# A minibinder for a Dialister LytR/AlgR family response regulator

The target is a LytR/AlgR family response regulator transcription factor from Dialister.

Target sequence: MQDIRVLVADDEIPARGELKYELATIPGVQIVGECKNGKEVLDFLNVHPNVDILFLDIEMPFMNGLECAKEIQRRDYPVKIVFATGYSQFAVQAFDLEAFDYILKPYDEKRIQRTIKRYADSLELRENHRSPGEIINTSQRISLQTKDKTVMISPAQEIIIRVLC

Starting minibinder: MNLVEVYSILQDNPELSPEEAMKFIRKNIKSKEDAFKVLKIVLKDQFRRIKDPEKKLEFIKKAAELFSQ

All structures, and every judgment of whether a mutation helps, harms or preserves binding, are computed rather than measured.

## E5D and D34E

The E5D/D34E variant is predicted to associate about as readily as the starting design, which is retained. Shortening binder E5 costs its hydrogen bond to target Y87 and most of its packing against Y87 and L104. Either acid at binder position 34 rests on target V92.

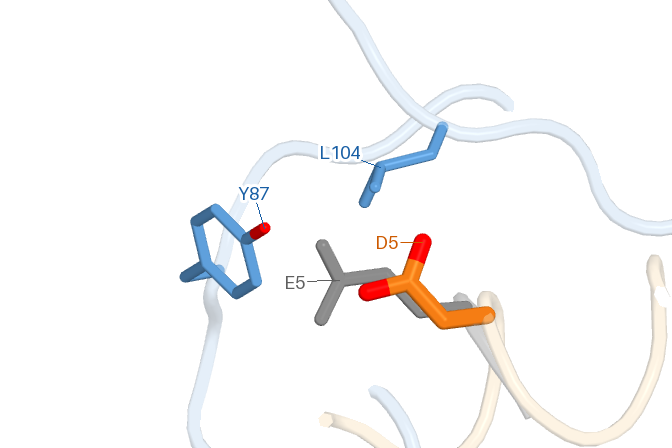
E5D beside target Y87 and L104, with the old side chain gray, the new one orange and target residues blue. Each close-up shows one of several predicted models, with close polar atoms joined by dashes; the text goes by what most predictions agree on, which may be fewer bonds.

## A63L

Per the model, A63L moves binding neither up nor down, and it is not kept. On binder helix 4, alanine only grazes target I160, whereas leucine packs against I160 and L164. Meanwhile, binder K56 loses its hydrogen bond to the backbone of target G133.

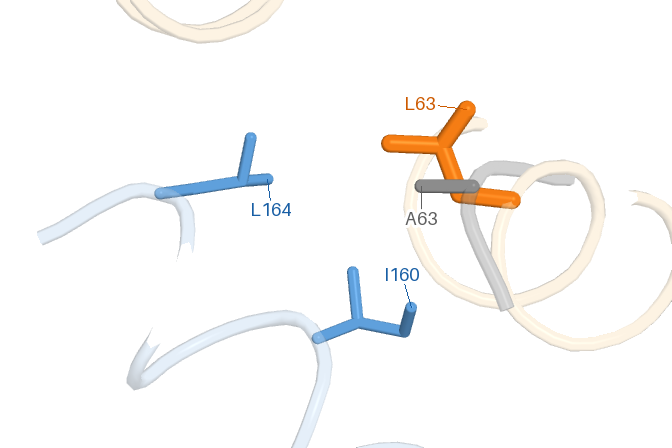
A63L with target I160 and L164.

## Y7R

The Y7R variant is predicted to bind far worse and is dropped. On binder helix 1, Y7 lies against target F95 and Y102 and hydrogen-bonds to D101 and R118. Arginine yields no reliable pose, perhaps because a flexible cation cannot replace a ring beside these aromatics.

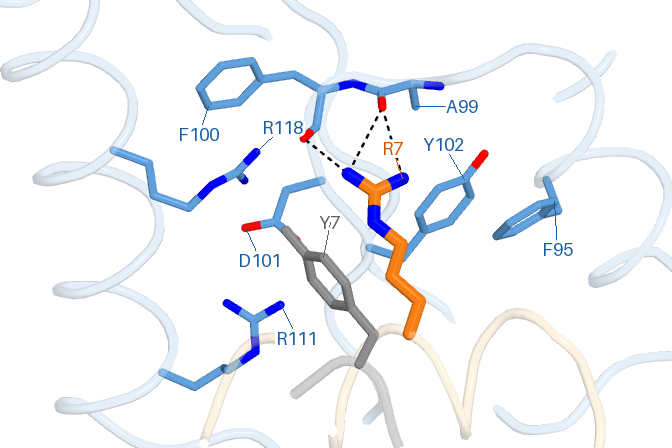
Y7R among target F95, D101, Y102 and R118.

## S8H, A63L and A64S

The predicted result of S8H, A63L and A64S is a gain in affinity, and all are carried forward. Unlike serine, binder H8 hydrogen-bonds to the backbone of target Y102 and packs against I103 and R111. Nearby, binder Q11 gains hydrogen bonds to target D101 and R111. Binder L63 covers target I160 and L164, while S64 loosens contact with I160. Since A63L alone is neutral, histidine is a plausible contributor, though it is not isolated.

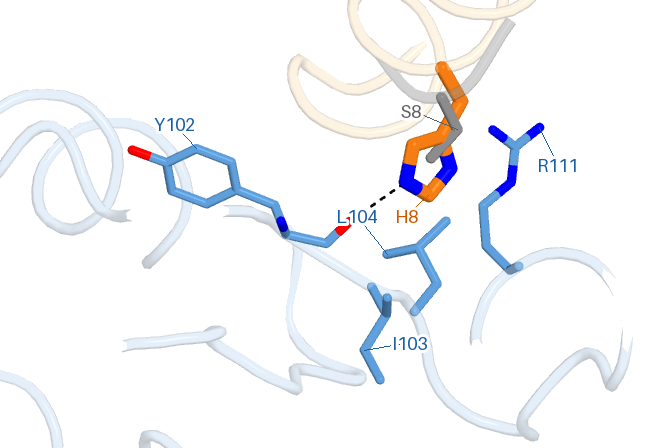
S8H with target Y102, I103 and R111.

## Q11M

The Q11M variant is expected to associate more readily than the best design so far, and replaces it. Methionine gives up the hydrogen bonds to target D101 and R111 and the packing on R114, and merely brushes R118. Binder N2 gains contact with target Y87, while binder H8 loses target I103. These contacts do not explain the improvement.

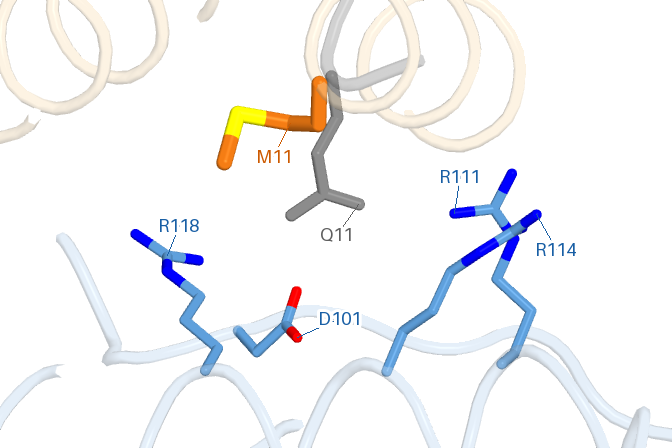
Q11M near target D101, R111, R114 and R118.

## D12Y and V38I

Modelled binding after D12Y and V38I moves downward, so neither is kept. Binder D12 forms salt bridges with target R111 and R114; tyrosine substitutes packing on both and hydrogen bonds to D101 and R111. Binder I38 adds contact with target F95. Lost charge pairing may outweigh these additions, though either mutation could be responsible.

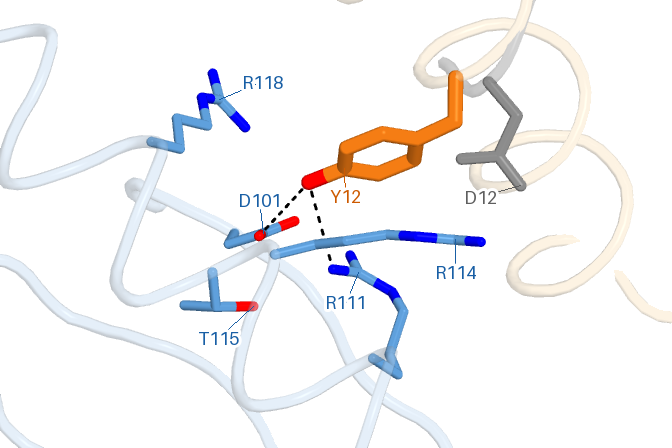
D12Y with target D101, R111 and R114.

## K51R

The K51R variant is predicted to bind about as well and is set aside. In this binder loop, lysine skims target L125 and P132. Arginine keeps the charge and settles against L125, with no evident benefit.

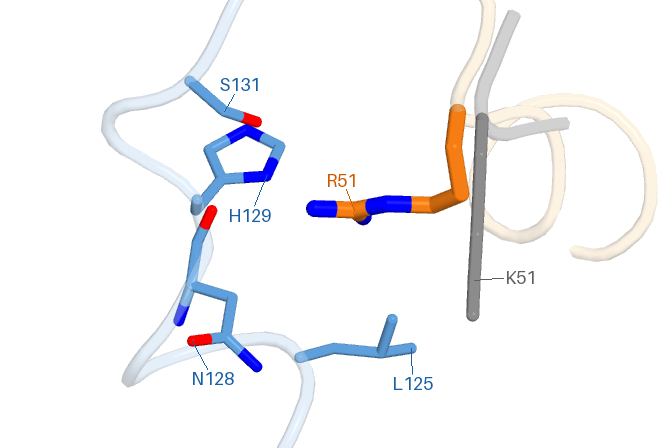
K51R near target L125 and N128.

## K44V

For K44V, the computed verdict is a loss in affinity, and lysine stays. On binder helix 3, K44 forms a salt bridge with target E98 and lies against L164. Valine, short and uncharged, does neither and only grazes target V163, which likely explains the decline. Binder F59 also loses contact with target L164.

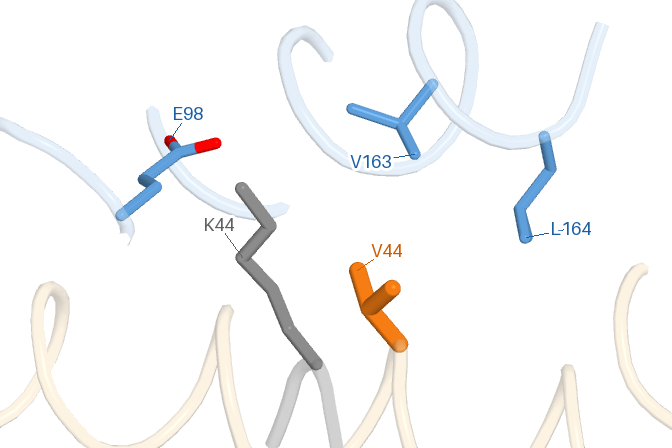
K44V with target E98, V163 and L164.

## Y7M

The Y7M variant is modelled to associate far less readily and is discarded. Methionine still packs against target F95 and Y102 but lacks tyrosine's hydrogen bonds to D101 and R118. Hydrophobic contact alone appears insufficient here.

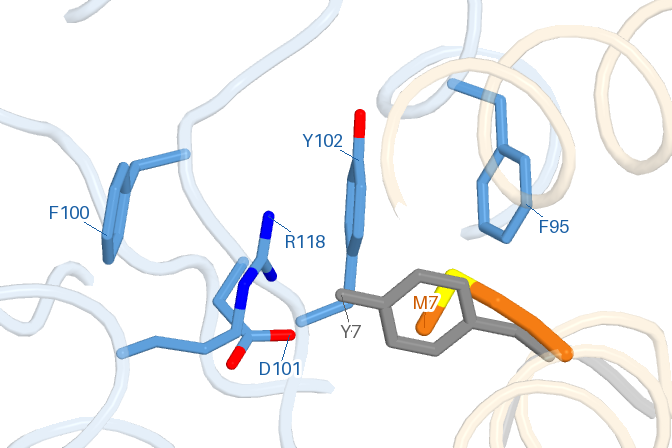
Y7M among target F95, D101, Y102 and R118.

## M11I

Per the model, M11I leaves binding about level, so methionine remains. Both side chains make only glancing contact with target R118, suggesting that their exact shape matters little.

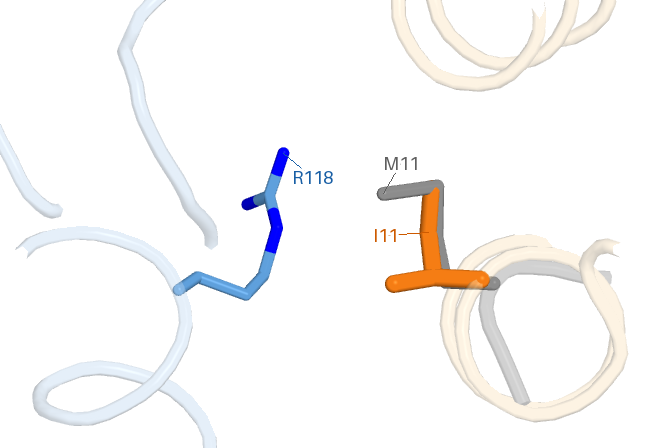
M11I beside target R118.

## K37F and K40V

The K37F/K40V variant is predicted to bind far worse and is rejected. These helix 3 lysines form salt bridges with target D96 and E98, respectively. The variant cannot be placed with confidence, plausibly because hydrophobic replacements offer those acids no complementary charge. The two effects cannot be separated.

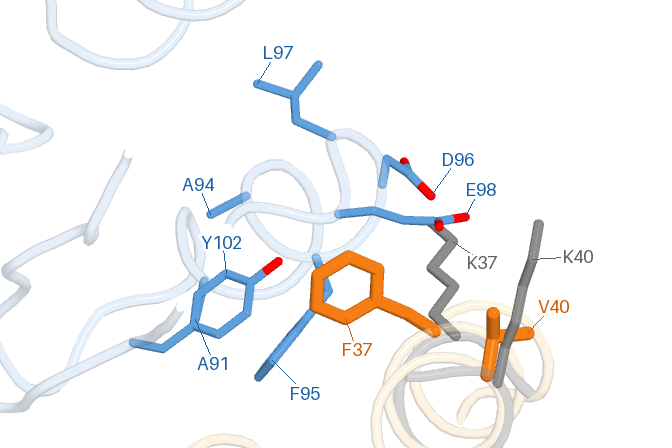
K37F and K40V laid onto the earlier design's pose, near target F95, D96 and E98.

## N2F, I41L, K51R and S68M

Together, N2F, I41L, K51R and S68M bring an expected gain in affinity, giving a new best design so far. Where binder N2 meets only target Y87, the larger F2 also reaches S88, A91 and L104. Binder M68 adds packing on target I159 and I160. Binder L41 preserves contacts with target F95, E98 and Y102, while binder R51 just brushes target L125. Broader hydrophobic coverage may explain the gain, but no single mutation can be credited.

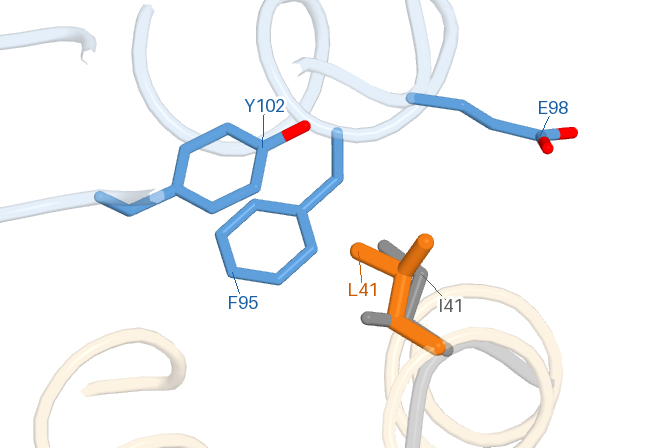
I41L with target F95, E98 and Y102.

## K44R and L57M

The K44R/L57M variant is predicted to associate less readily and is not adopted. Binder M57 packs more closely than leucine against target L144 and I153. Binder R44 keeps contact with target L164 but loses the E98 salt bridge, and binder Y7 loses its hydrogen bond to target D101. Taken with K44V, this suggests that lysine's geometry matters as well as its charge, although L57M may contribute.

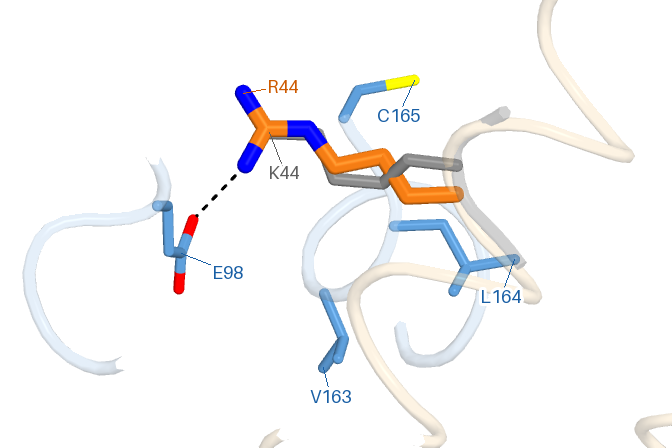
K44R near target E98 and L164.

## I25A and S64Q

Computed binding after I25A and S64Q moves upward, and both are kept. The longer binder Q64 hydrogen-bonds to target Q157 and packs against I160, residues that serine scarcely reaches. Binder position 25, on helix 2, has no steady target contact before or after. Glutamine offers the more direct explanation, but an indirect effect of A25 remains possible.

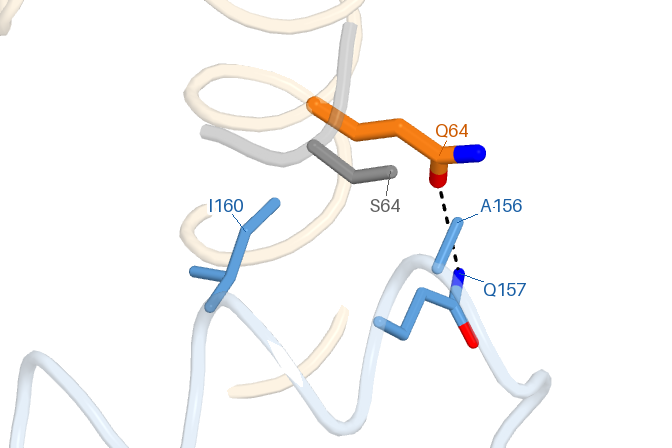
S64Q with target A156, Q157 and I160.

## D34W, F47Y, R51M and K61L

The D34W/F47Y/R51M/K61L variant is predicted to bind far worse and is dropped. Binder F47 spans target I135 and L164, whereas the more polar tyrosine keeps only L164. The other mutated positions keep their contacts with target V92, L125 and, faintly, Q157. Binder K56 also loses its hydrogen bond to target G133. These changes do not clearly account for so large a decline.

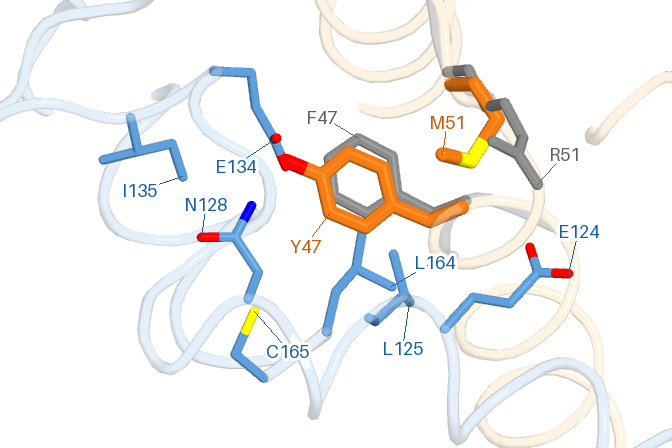
F47Y and R51M near target L125, I135 and L164.

## Y7E

The prediction for Y7E is a large loss in affinity, so tyrosine stays. No dependable pose emerges. Glutamate has no ring to offer target F95 and Y102, and would probably repel D101, tyrosine's hydrogen-bond partner.

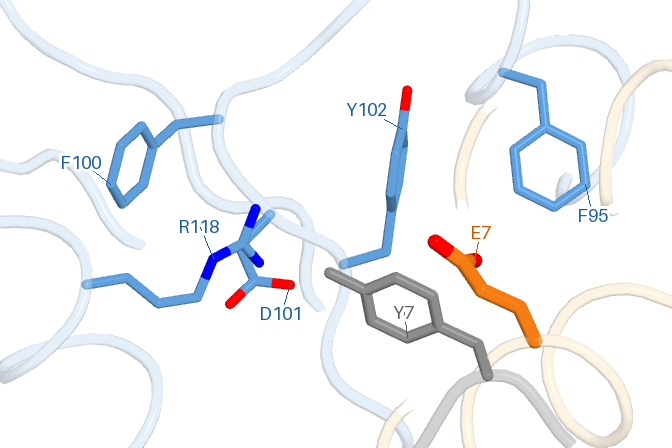
Y7E among target F95, D101 and Y102.

## H8E, L41A and F47K

The H8E/L41A/F47K variant is expected to associate far less readily and is rejected. Binder E8 gains a salt bridge with target R111 and hydrogen-bonds to the backbone of L104 instead of Y102. Binder A41 retains target F95 but loses E98 and Y102. Binder K47 trades packing on target I135 and L164 for a hydrogen bond to the V163 backbone. The pose shifts, and the new polar contacts apparently cannot replace the lost packing.

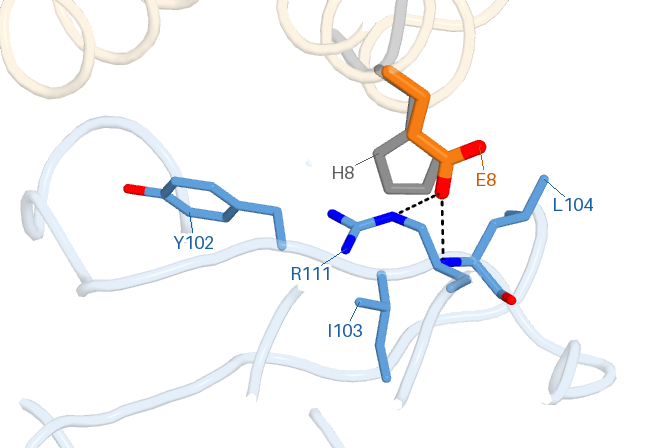
H8E with target Y102, L104 and R111.

## R51F, K56Q and Q64T

Per the model, R51F, K56Q and Q64T move binding neither up nor down, and none is kept. Binder F51 still rests on target L125, while binder Q56 loses the hydrogen bond to target G133 and most of its packing. Binder T64 packs against target A156 and Q157 without glutamine's hydrogen bond. Both bonds seem dispensable in this combination.

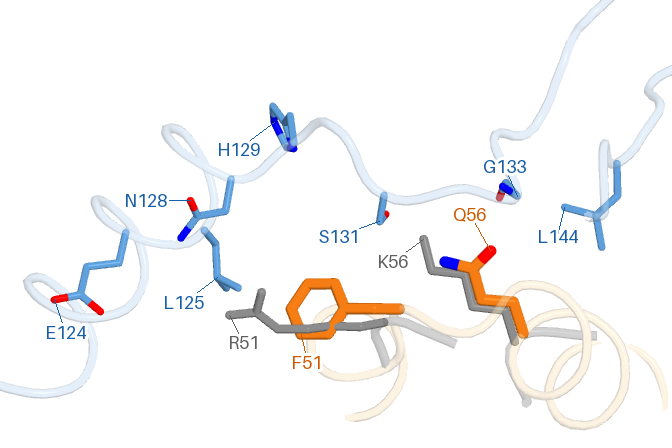
R51F and K56Q near target L125, G133 and L144.

## Y7L, D34M, R49L and F59Y

The Y7L/D34M/R49L/F59Y variant is predicted to bind far worse and is discarded. Binder L7 keeps contact with target F95 and Y102 but cannot hydrogen-bond to D101, echoing Y7M. Binder Y59 largely withdraws from target L164 and may add to the loss. Binder M34 still meets target V92, and binder position 49 remains without a steady contact.

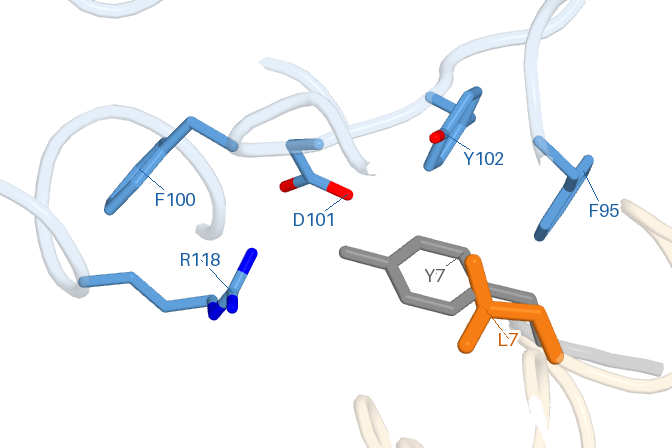
Y7L among target F95, D101 and Y102.

## The final design

The best design overall carries N2F, S8H, Q11M, I25A, I41L, K51R, A63L, A64Q and S68M. It is predicted to bind far better than the starting design, with a confidently modelled interface.

Final sequence: MFLVEVYHILMDNPELSPEEAMKFARKNIKSKEDAFKVLKLVLKDQFRRIRDPEKKLEFIKKLQELFMQ

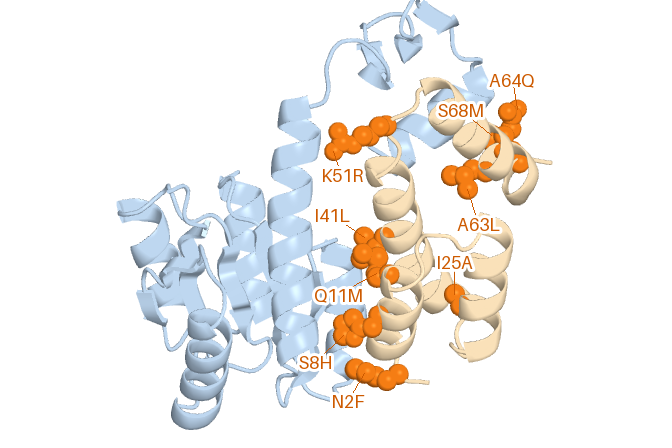
The final complex, with the target pale blue, the binder pale orange and side chains that differ from the start as orange spheres.

## What this target wants from a binder

The predictions most clearly favor tyrosine at binder position 7, combining a ring against target F95 and Y102 with a hydrogen bond to D101. They also favor complementary charges: binder K44 for target E98 and, on evidence from combined mutations, binder K37 and K40 for target D96 and E98, and binder D12 for target R111 and R114. At binder position 11, methionine is preferred to glutamine, and isoleucine does about as well.

Combined mutations also point toward substantial hydrophobic side chains: binder F2 on target Y87 and L104, binder L41 on target F95 and Y102, binder F47 on target I135 and L164, and binder M68 on target I160. Hydrogen bonding from binder H8 and Q64 accompanies gains, though Q64 appears replaceable.

The predictions argue against replacing binder Y7, removing those salt bridges, or making binder positions 41 and 47 small or polar. Added contacts alone, as with A63L or K51R, do not ensure stronger predicted binding.